The starting design was a 92-residue minibinder that laid its first and fourth helices against a largely hydrophobic, helical surface of a DUF805 domain-containing protein from Sphingomonadaceae.

Target: MDVGEVLFAYRGRVGRLPFVATIAASWVLLFASRYDIRFVHFLAGLSQPALLGSMAMAAWIASAVMVKRLHDVGWSGLNTIWIALLALLGDPLDTSAPLLMGTAAVSIFAQLWLCIEPGARRANRFGNAAPLGG

Starting design: SKELADYLTVLFAFFIKFGVIADAIVNGGSPEDIFAADDLADAMISRQRGDDETYEKSKKKLEDRLEEAKKKGDTRLAELIEKFLEFLEEMN

Here is the predicted structure of the unmutated complex.
């Protein structure tokens, strides 16, 4: 597995396993202020700019991986835009704001669908079937 | 699985490196911050892969950088590297 191409290329397809790993790690970092996690404590302990820089990198990597995951199921990578926006605008844990919970839930269901849905088993318009976790 | 753990370790190493870059830009750091972060990443990855020789080499490089920073009186860099070494110990 070429990790650099998996993390940063926007062309091609990526299977379920790298997608799940990347999204979980990115969720931890991007929504870290609501969770008490050792990795987040390390970055915040360095400085606030360090935490924010790590979050920016996580968003970049997550976008590339999500685009390729969408390609693997035969969908346009442009769907990343609405999935990401709903995740950023919503709040799945704010029980006092049902609209924010609903907004986040739509994005979460889309991401769970991408975690579960097998990729196209043959070549599609975005490339050959993903080799890992496909 | 071991392949998944390797992937996650590389991913977190990238998160750390860009965090250090952002810190250096905002807080007046230097390229030495980034070089230290590269050594931290090498130590994290080698530890995950069970490569004890490379792990000890990378850790020693960090320790040497810490000593040099203390000699120069670069307390900001020294504190950064101390936090890196503390993080490596927490991974054990």
């Amino acid at each position: 597995m070429d990790v650099g191409e998996v993390l940063f290329a926007y062309r091609g397809r990526v299977g379920r396993l790298p997608f799940v790993a990347t999204i979980a790690a990115s969720w931890v970092l991007l929504f870290a202020s609501r969770y008490d996690i050792r990795f987040v404590h390390f970055l915040a302990g360095l400085s606030q700019p360090a935490l924010l820089g790590s979050m920016a990198m996580a968003a970049w990597i997550a976008s590339a991986v999500m685009v390729k995951r969408l390609h693997d199921v035969g969908w346009s990578g442009l769907n990343t835009i609405w999935i990401a926006l709903l995740a950023l605008l919503g709040d799945p844990l704010d029980t006092s704001a049902p609209l924010l919970m609903g907004t986040a839930a739509v994005s979460i269901f889309a991401q769970l669908w991408l975690c579960i849905e097998p990729g196209a088993r043959r070549a599609n318009r975005f490339g050959n079937a993903a080799p890992l976790g496909g | 699985s071991k392949e998944l753990a390797d992937y996650l370790t590389v991913l977190f190493a990238f998160f750390i490196k860009f965090g250090v870059i952002a810190d250096a830009i905002v807080n007046g750091g230097s390229p030495e911050d980034i070089f230290a972060a590269d050594d931290l990443a090498d130590a994290m990855i080698s530890r995950q892969r069970g490569d004890d020789e490379t792990y000890e080499k990378s850790k020693k490089k960090l320790e040497d950088r810490l000593e040099e920073a203390k000699k120069k009186g670069d307390t900001r860099l020294a504190e950064l590297i101390e936090k890196f070494l503390e993080f490596l110990e927490e991974m054990n």

On binder helix 1, Tyr7 hydrogen-bonded to target Thr22, Phe15 nestled among nonpolar side chains, and Asp23 hydrogen-bonded to target Ser47 in a loop. On helix 4, Lys83, Phe84 and Phe87 together covered target Phe42 and Leu46.

All structures and outcomes here came from computation, and none from an assay. Each candidate carried edits to the binder and was compared with the template, the best design up to that point.

The edit F12M replaced a helix 1 ring that rested on target Ala25 and Phe39. The calculation was indifferent, and the template stayed. Methionine kept only the Phe39 contact, while binder Leu11 gained target Leu7 and binder Phe87 gained target Phe39, which may have compensated.

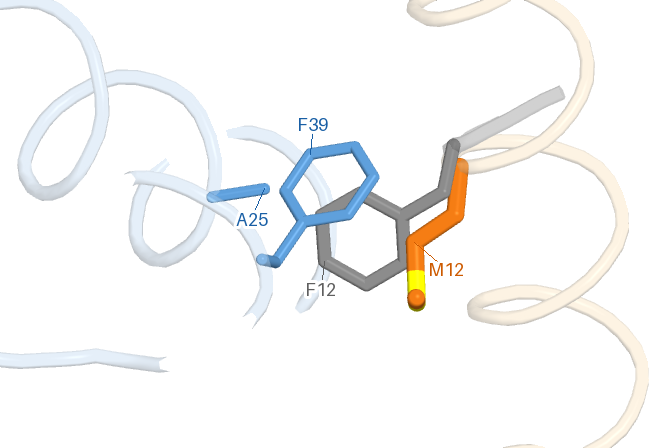
F12M beside target Ala25 and Phe39, with the old side chain gray, the new one orange and target residues blue. In every panel, a dashed line is a polar contact in that particular model; the discussion ignores those that don't recur across predictions.

G19W came with K83T. Binder Gly19 grazed target Pro49, Ala50, Gly53 and Ser54, while Lys83 touched target Leu46 and hydrogen-bonded to the backbone of Gly45. The calculation strongly disfavored the pair and gave no reliable placement. Tryptophan probably overfilled the space where the helices approached, though the lysine's loss may also have mattered.

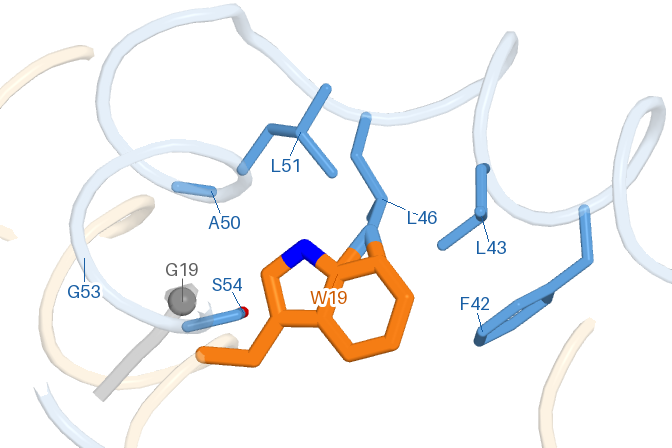
G19W near target Leu46, Ala50, Gly53 and Ser54.

N27S and L80D altered light contacts, those of Asn27 with target Ser47 and Pro49 and of Leu80 with target Leu46. This candidate was disfavored, and its position on the target was uncertain. A charge beside nonpolar Leu46 could have been costly, but neither edit was tested alone.

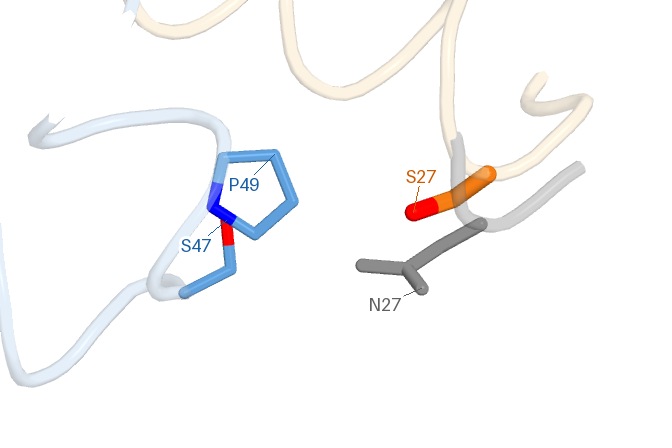
N27S with target Ser47 and Pro49.

E3Y changed a residue with no lasting target contact, and F87V removed a ring lying on target Phe42. The calculation disfavored the combination. Without a dependable complex, one could only infer that valine might be too short to cover Phe42.

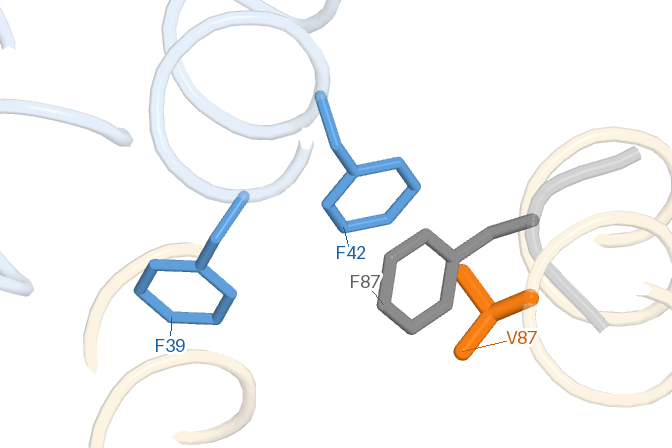
F87V opposite target Phe39 and Phe42.

V10I enlarged the helix 1 side chain touching target Val3. It was neither favored nor disfavored, and was not kept. Isoleucine met the same partner, so its extra carbon apparently added little.

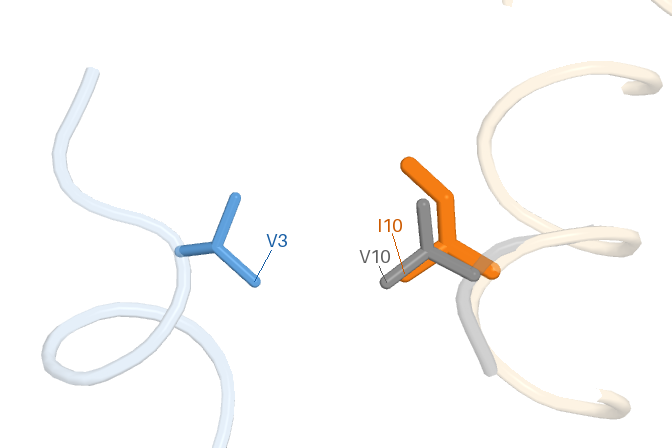
V10I next to target Val3.

V20D and N27Q changed Val20, which brushed target Leu46, and Asn27, which skirted target Ser47 and Pro49. Together they were heavily disfavored. No trustworthy arrangement emerged. Stripping water from an aspartate near a leucine is expensive, a plausible cause, although the glutamine could have contributed.

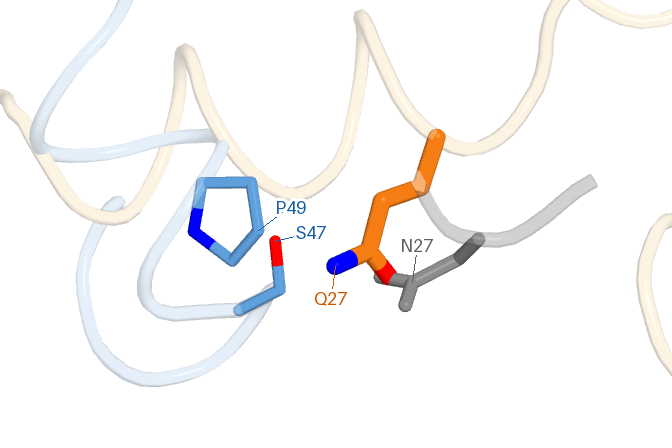
N27Q, laid onto the earlier design's pose, with target Ser47 and Pro49.

E3V accompanied F15Q. Glu3 had no regular partner, whereas Phe15 lay against target Ala25, Leu29, Phe39, Met57 and Ala58, with a backbone hydrogen bond to Ser54. The candidate was disfavored by the calculation and could not be placed reliably. Polar glutamine likely suited that greasy pocket poorly.

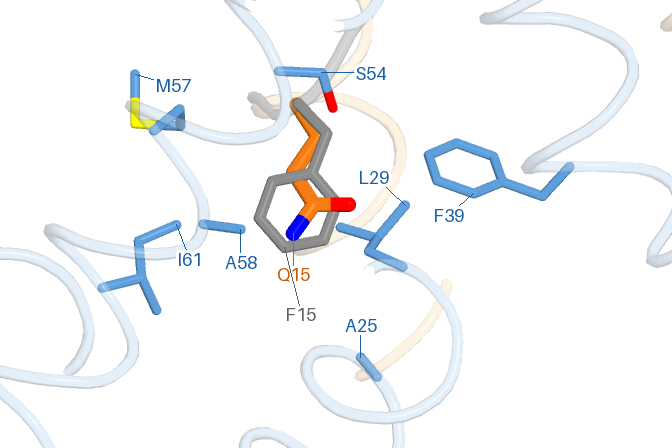
F15Q among target Ala25, Leu29, Phe39, Met57 and Ala58.

F14Y added a hydroxyl to the helix 1 ring resting on target Leu7 and Phe8. The calculation favored it, and it entered the template. Tyrosine kept the same partners, so the contacts did not explain the gain.

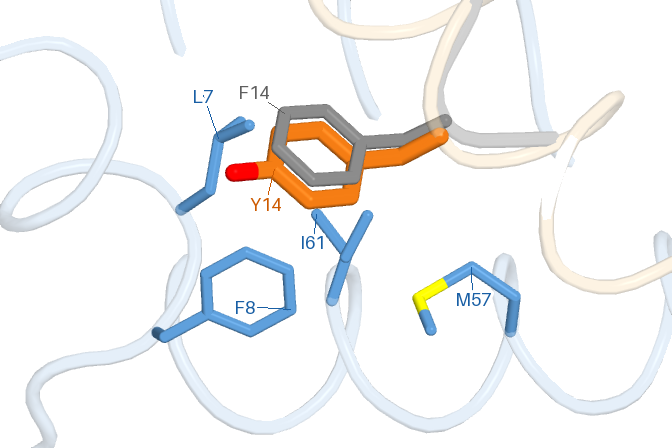
F14Y alongside target Leu7 and Phe8.

F18L and D23S replaced Phe18, then against target Met57 and Trp60, and Asp23, hydrogen-bonded to target Ser47. This pair was sharply disfavored, leaving no credible model of the complex. Shortening both side chains may have removed packing and a polar anchor at once.

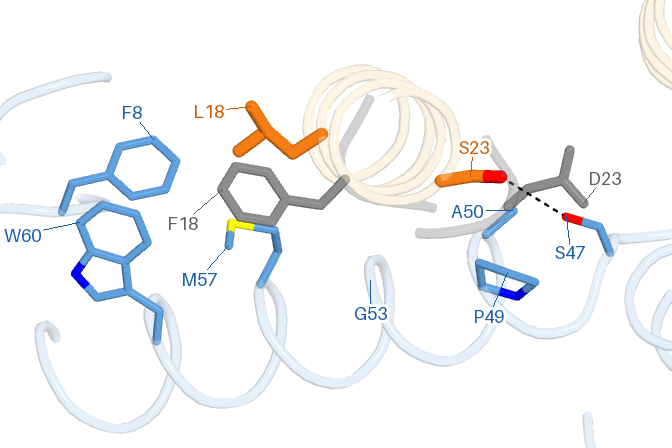
F18L and D23S with target Ser47, Met57 and Trp60.

Y14E took the ring away from target Leu7 and Phe8, while K83L replaced the lysine contacting target Gly45 and Leu46. The calculation disfavored the result. Glu14 retained only Phe8, and Leu83 touched Leu46 but lacked the hydrogen bond to Gly45. Either loss could account for the decline.

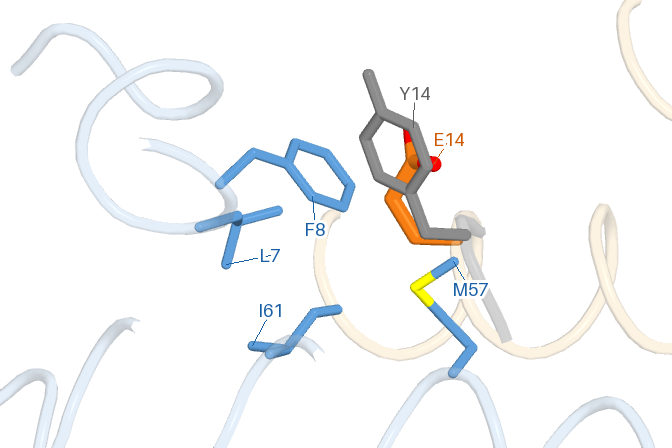
Y14E by target Leu7 and Phe8.

Y7V was combined with F87W. Besides bonding to target Thr22, Tyr7 touched target Val3, Val6, Leu7, Pro18 and Ala21; Phe87 met target Phe39 and Phe42. The candidate was disfavored. Binder Val7 scarcely reached Ala21, and binder Val10 lost Val3. Trp87 added target Arg38 and Lys83 settled against target Gly45, but these gains seemingly could not replace the tyrosine.

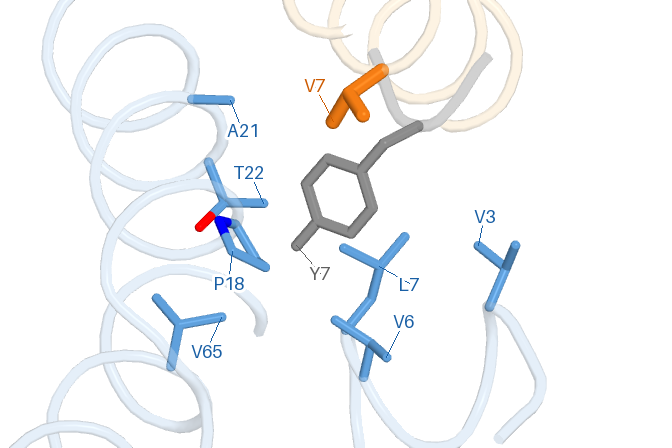
Y7V amid target Val3, Val6, Leu7, Pro18, Ala21 and Thr22.

D23E lengthened the acid bonded to target Ser47, and F87M replaced the ring on target Phe39 and Phe42. The calculation showed no real preference, so the template stood. Glu23 preserved the hydrogen bond and Met87 still covered Phe42, which apparently sufficed, although the Phe39 contact went and binder Lys83 left target Leu46.

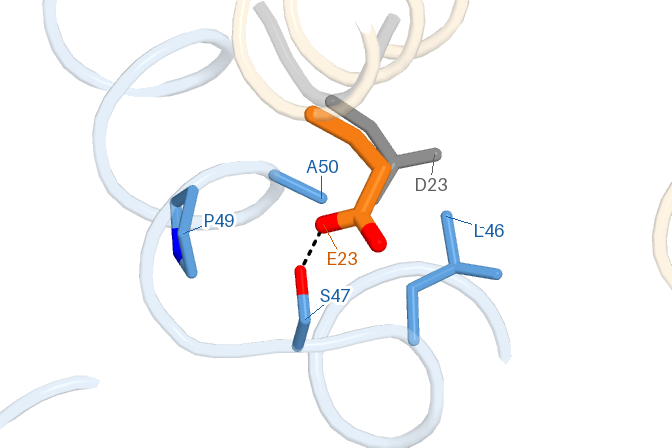
D23E near target Ser47 and Ala50.

F15Y modified the ring then touching target Leu29, Phe39, Met57 and Ala58, while E86D shortened a helix 4 residue with no stable target contact. Favored by the calculation, both passed into the template. Tyr15 kept those partners and the backbone bond to target Ser54, and added target Ala25 and Ile61. Asp86 remained unengaged, so fuller packing at position 15 was the likelier, though unisolated, cause.

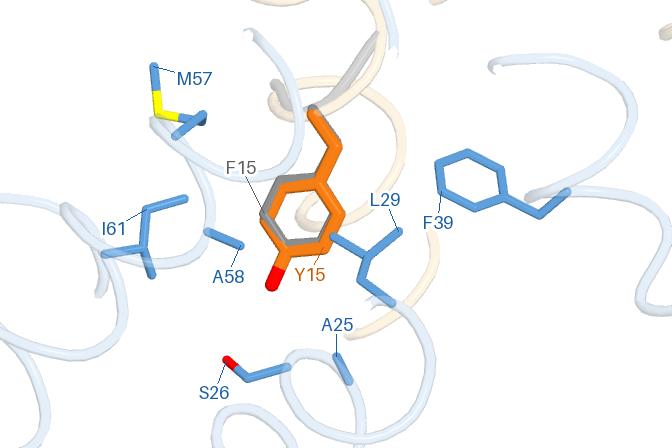
F15Y surrounded by target Ala25, Leu29, Phe39, Met57 and Ile61.

F18Y and G19E changed neighbors on helix 1: Phe18 lay on target Met57, and Gly19 sat close to target Pro49, Ala50, Gly53 and Ser54. The calculation disfavored them by a wide margin and offered no convincing placement. Glutamate probably brought both bulk and charge into a narrow gap.

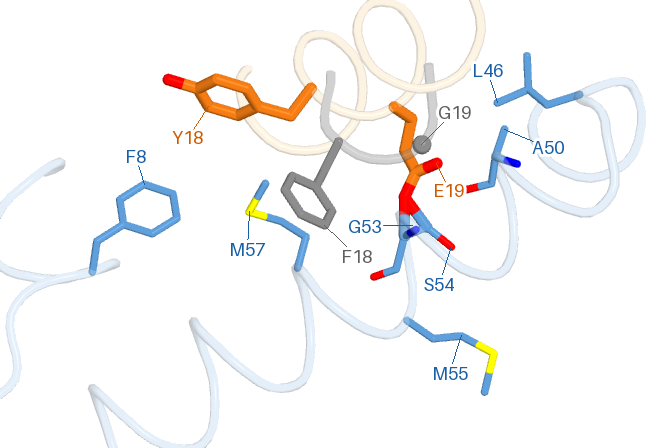
G19E and F18Y with target Ala50, Gly53, Ser54 and Met57.

F12M returned with F18G, replacing rings that touched target Phe39 and Met57, respectively. This candidate was favored and became the template. Met12 held Phe39, and Gly18 lightly met target Gly53, Ser54 and Met57. Binder Leu4 gained target Ala21, while Tyr15 lost target Met57 and Glu90 lost a backbone hydrogen bond to target Arg38. F12M alone had been neutral on an earlier template, so removing the ring at 18 perhaps let the helix settle differently, but the contacts gave no clear explanation.

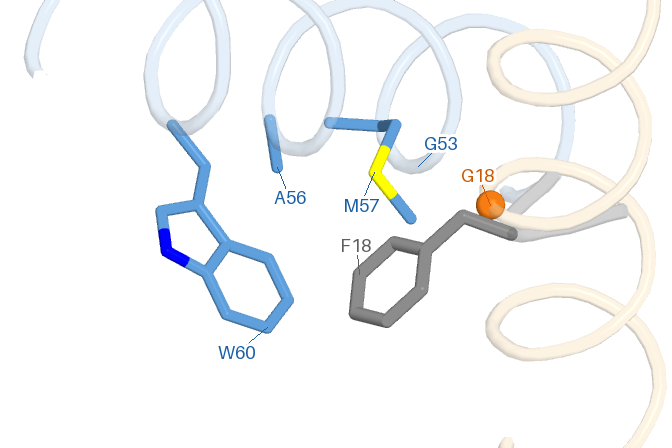
F18G facing target Gly53, Ala56, Met57 and Trp60.

G19V put a branched side chain where glycine skimmed target Pro49, Ala50, Gly53 and Ser54, and E90N altered a faint contact with target Arg38. The pair was strongly disfavored, and its binding geometry was unresolved. Crowding at position 19 again seemed likely, since it would explain tryptophan, glutamate and valine alike.

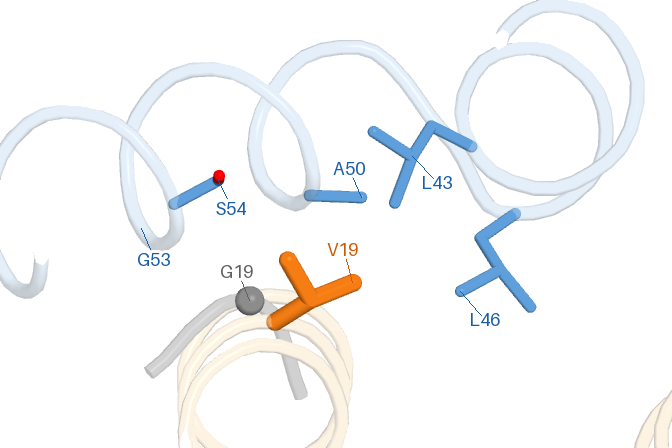
G19V close to target Ala50, Gly53 and Ser54.

N27G and F87M replaced Asn27, at the edge of target Ser47 and Pro49, and Phe87, on target Phe39 and Phe42. The calculation heavily disfavored this candidate. Gly27 only grazed Pro49, and Met87 kept only Phe42. Binder Lys83 and Phe84 both lost target Leu46, with Lys83 gaining Phe42. Because F87M had been tolerated alongside D23E, glycine loosening helix 1 was a reasonable suspect, though the template had since changed.

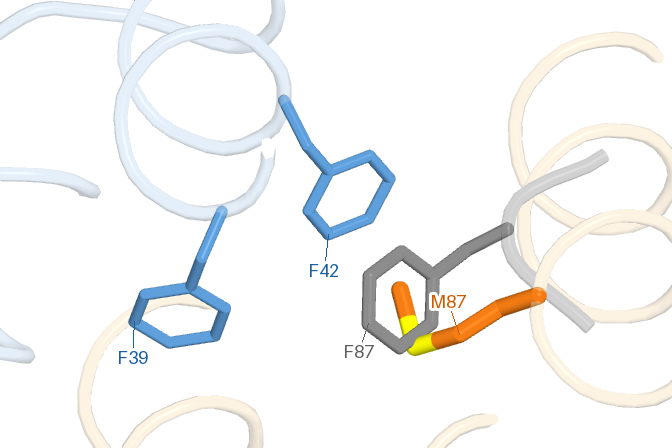
F87M against target Phe39 and Phe42.

The best design overall carried F12M, F14Y, F15Y, F18G and E86D. The calculation strongly favored it over the start and predicted its interface with confidence.

Final design: SKELADYLTVLMAYYIKGGVIADAIVNGGSPEDIFAADDLADAMISRQRGDDETYEKSKKKLEDRLEEAKKKGDTRLAELIEKFLDFLEEMN

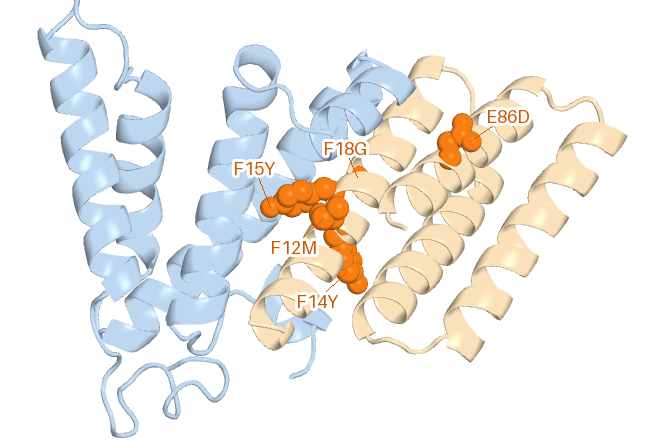
The whole final complex, with the target pale blue, the binder pale orange and side chains that differ from the start as orange spheres.

For this target, the predictions favored a nonpolar face on binder helix 1 with tyrosines at 7, 14 and 15: the first bonding to target Thr22, the second covering target Leu7 and Phe8, and the third filling the pocket around target Leu29 and Phe39. They also favored glycine at 18, tested only with Met12, and retaining glycine at 19. Position 10 accepted valine or isoleucine, 12 accepted phenylalanine or methionine, and 23 reached target Ser47 with either acid. On helix 4, favored designs kept Lys83 bonded to target Gly45, and Phe84 and Phe87 over target Phe42.

The changes to avoid, all inferred from paired edits, were added bulk at 19, acids at 14, 20 or 80, loss of the ring at 7 or 15, and replacement of Asn27.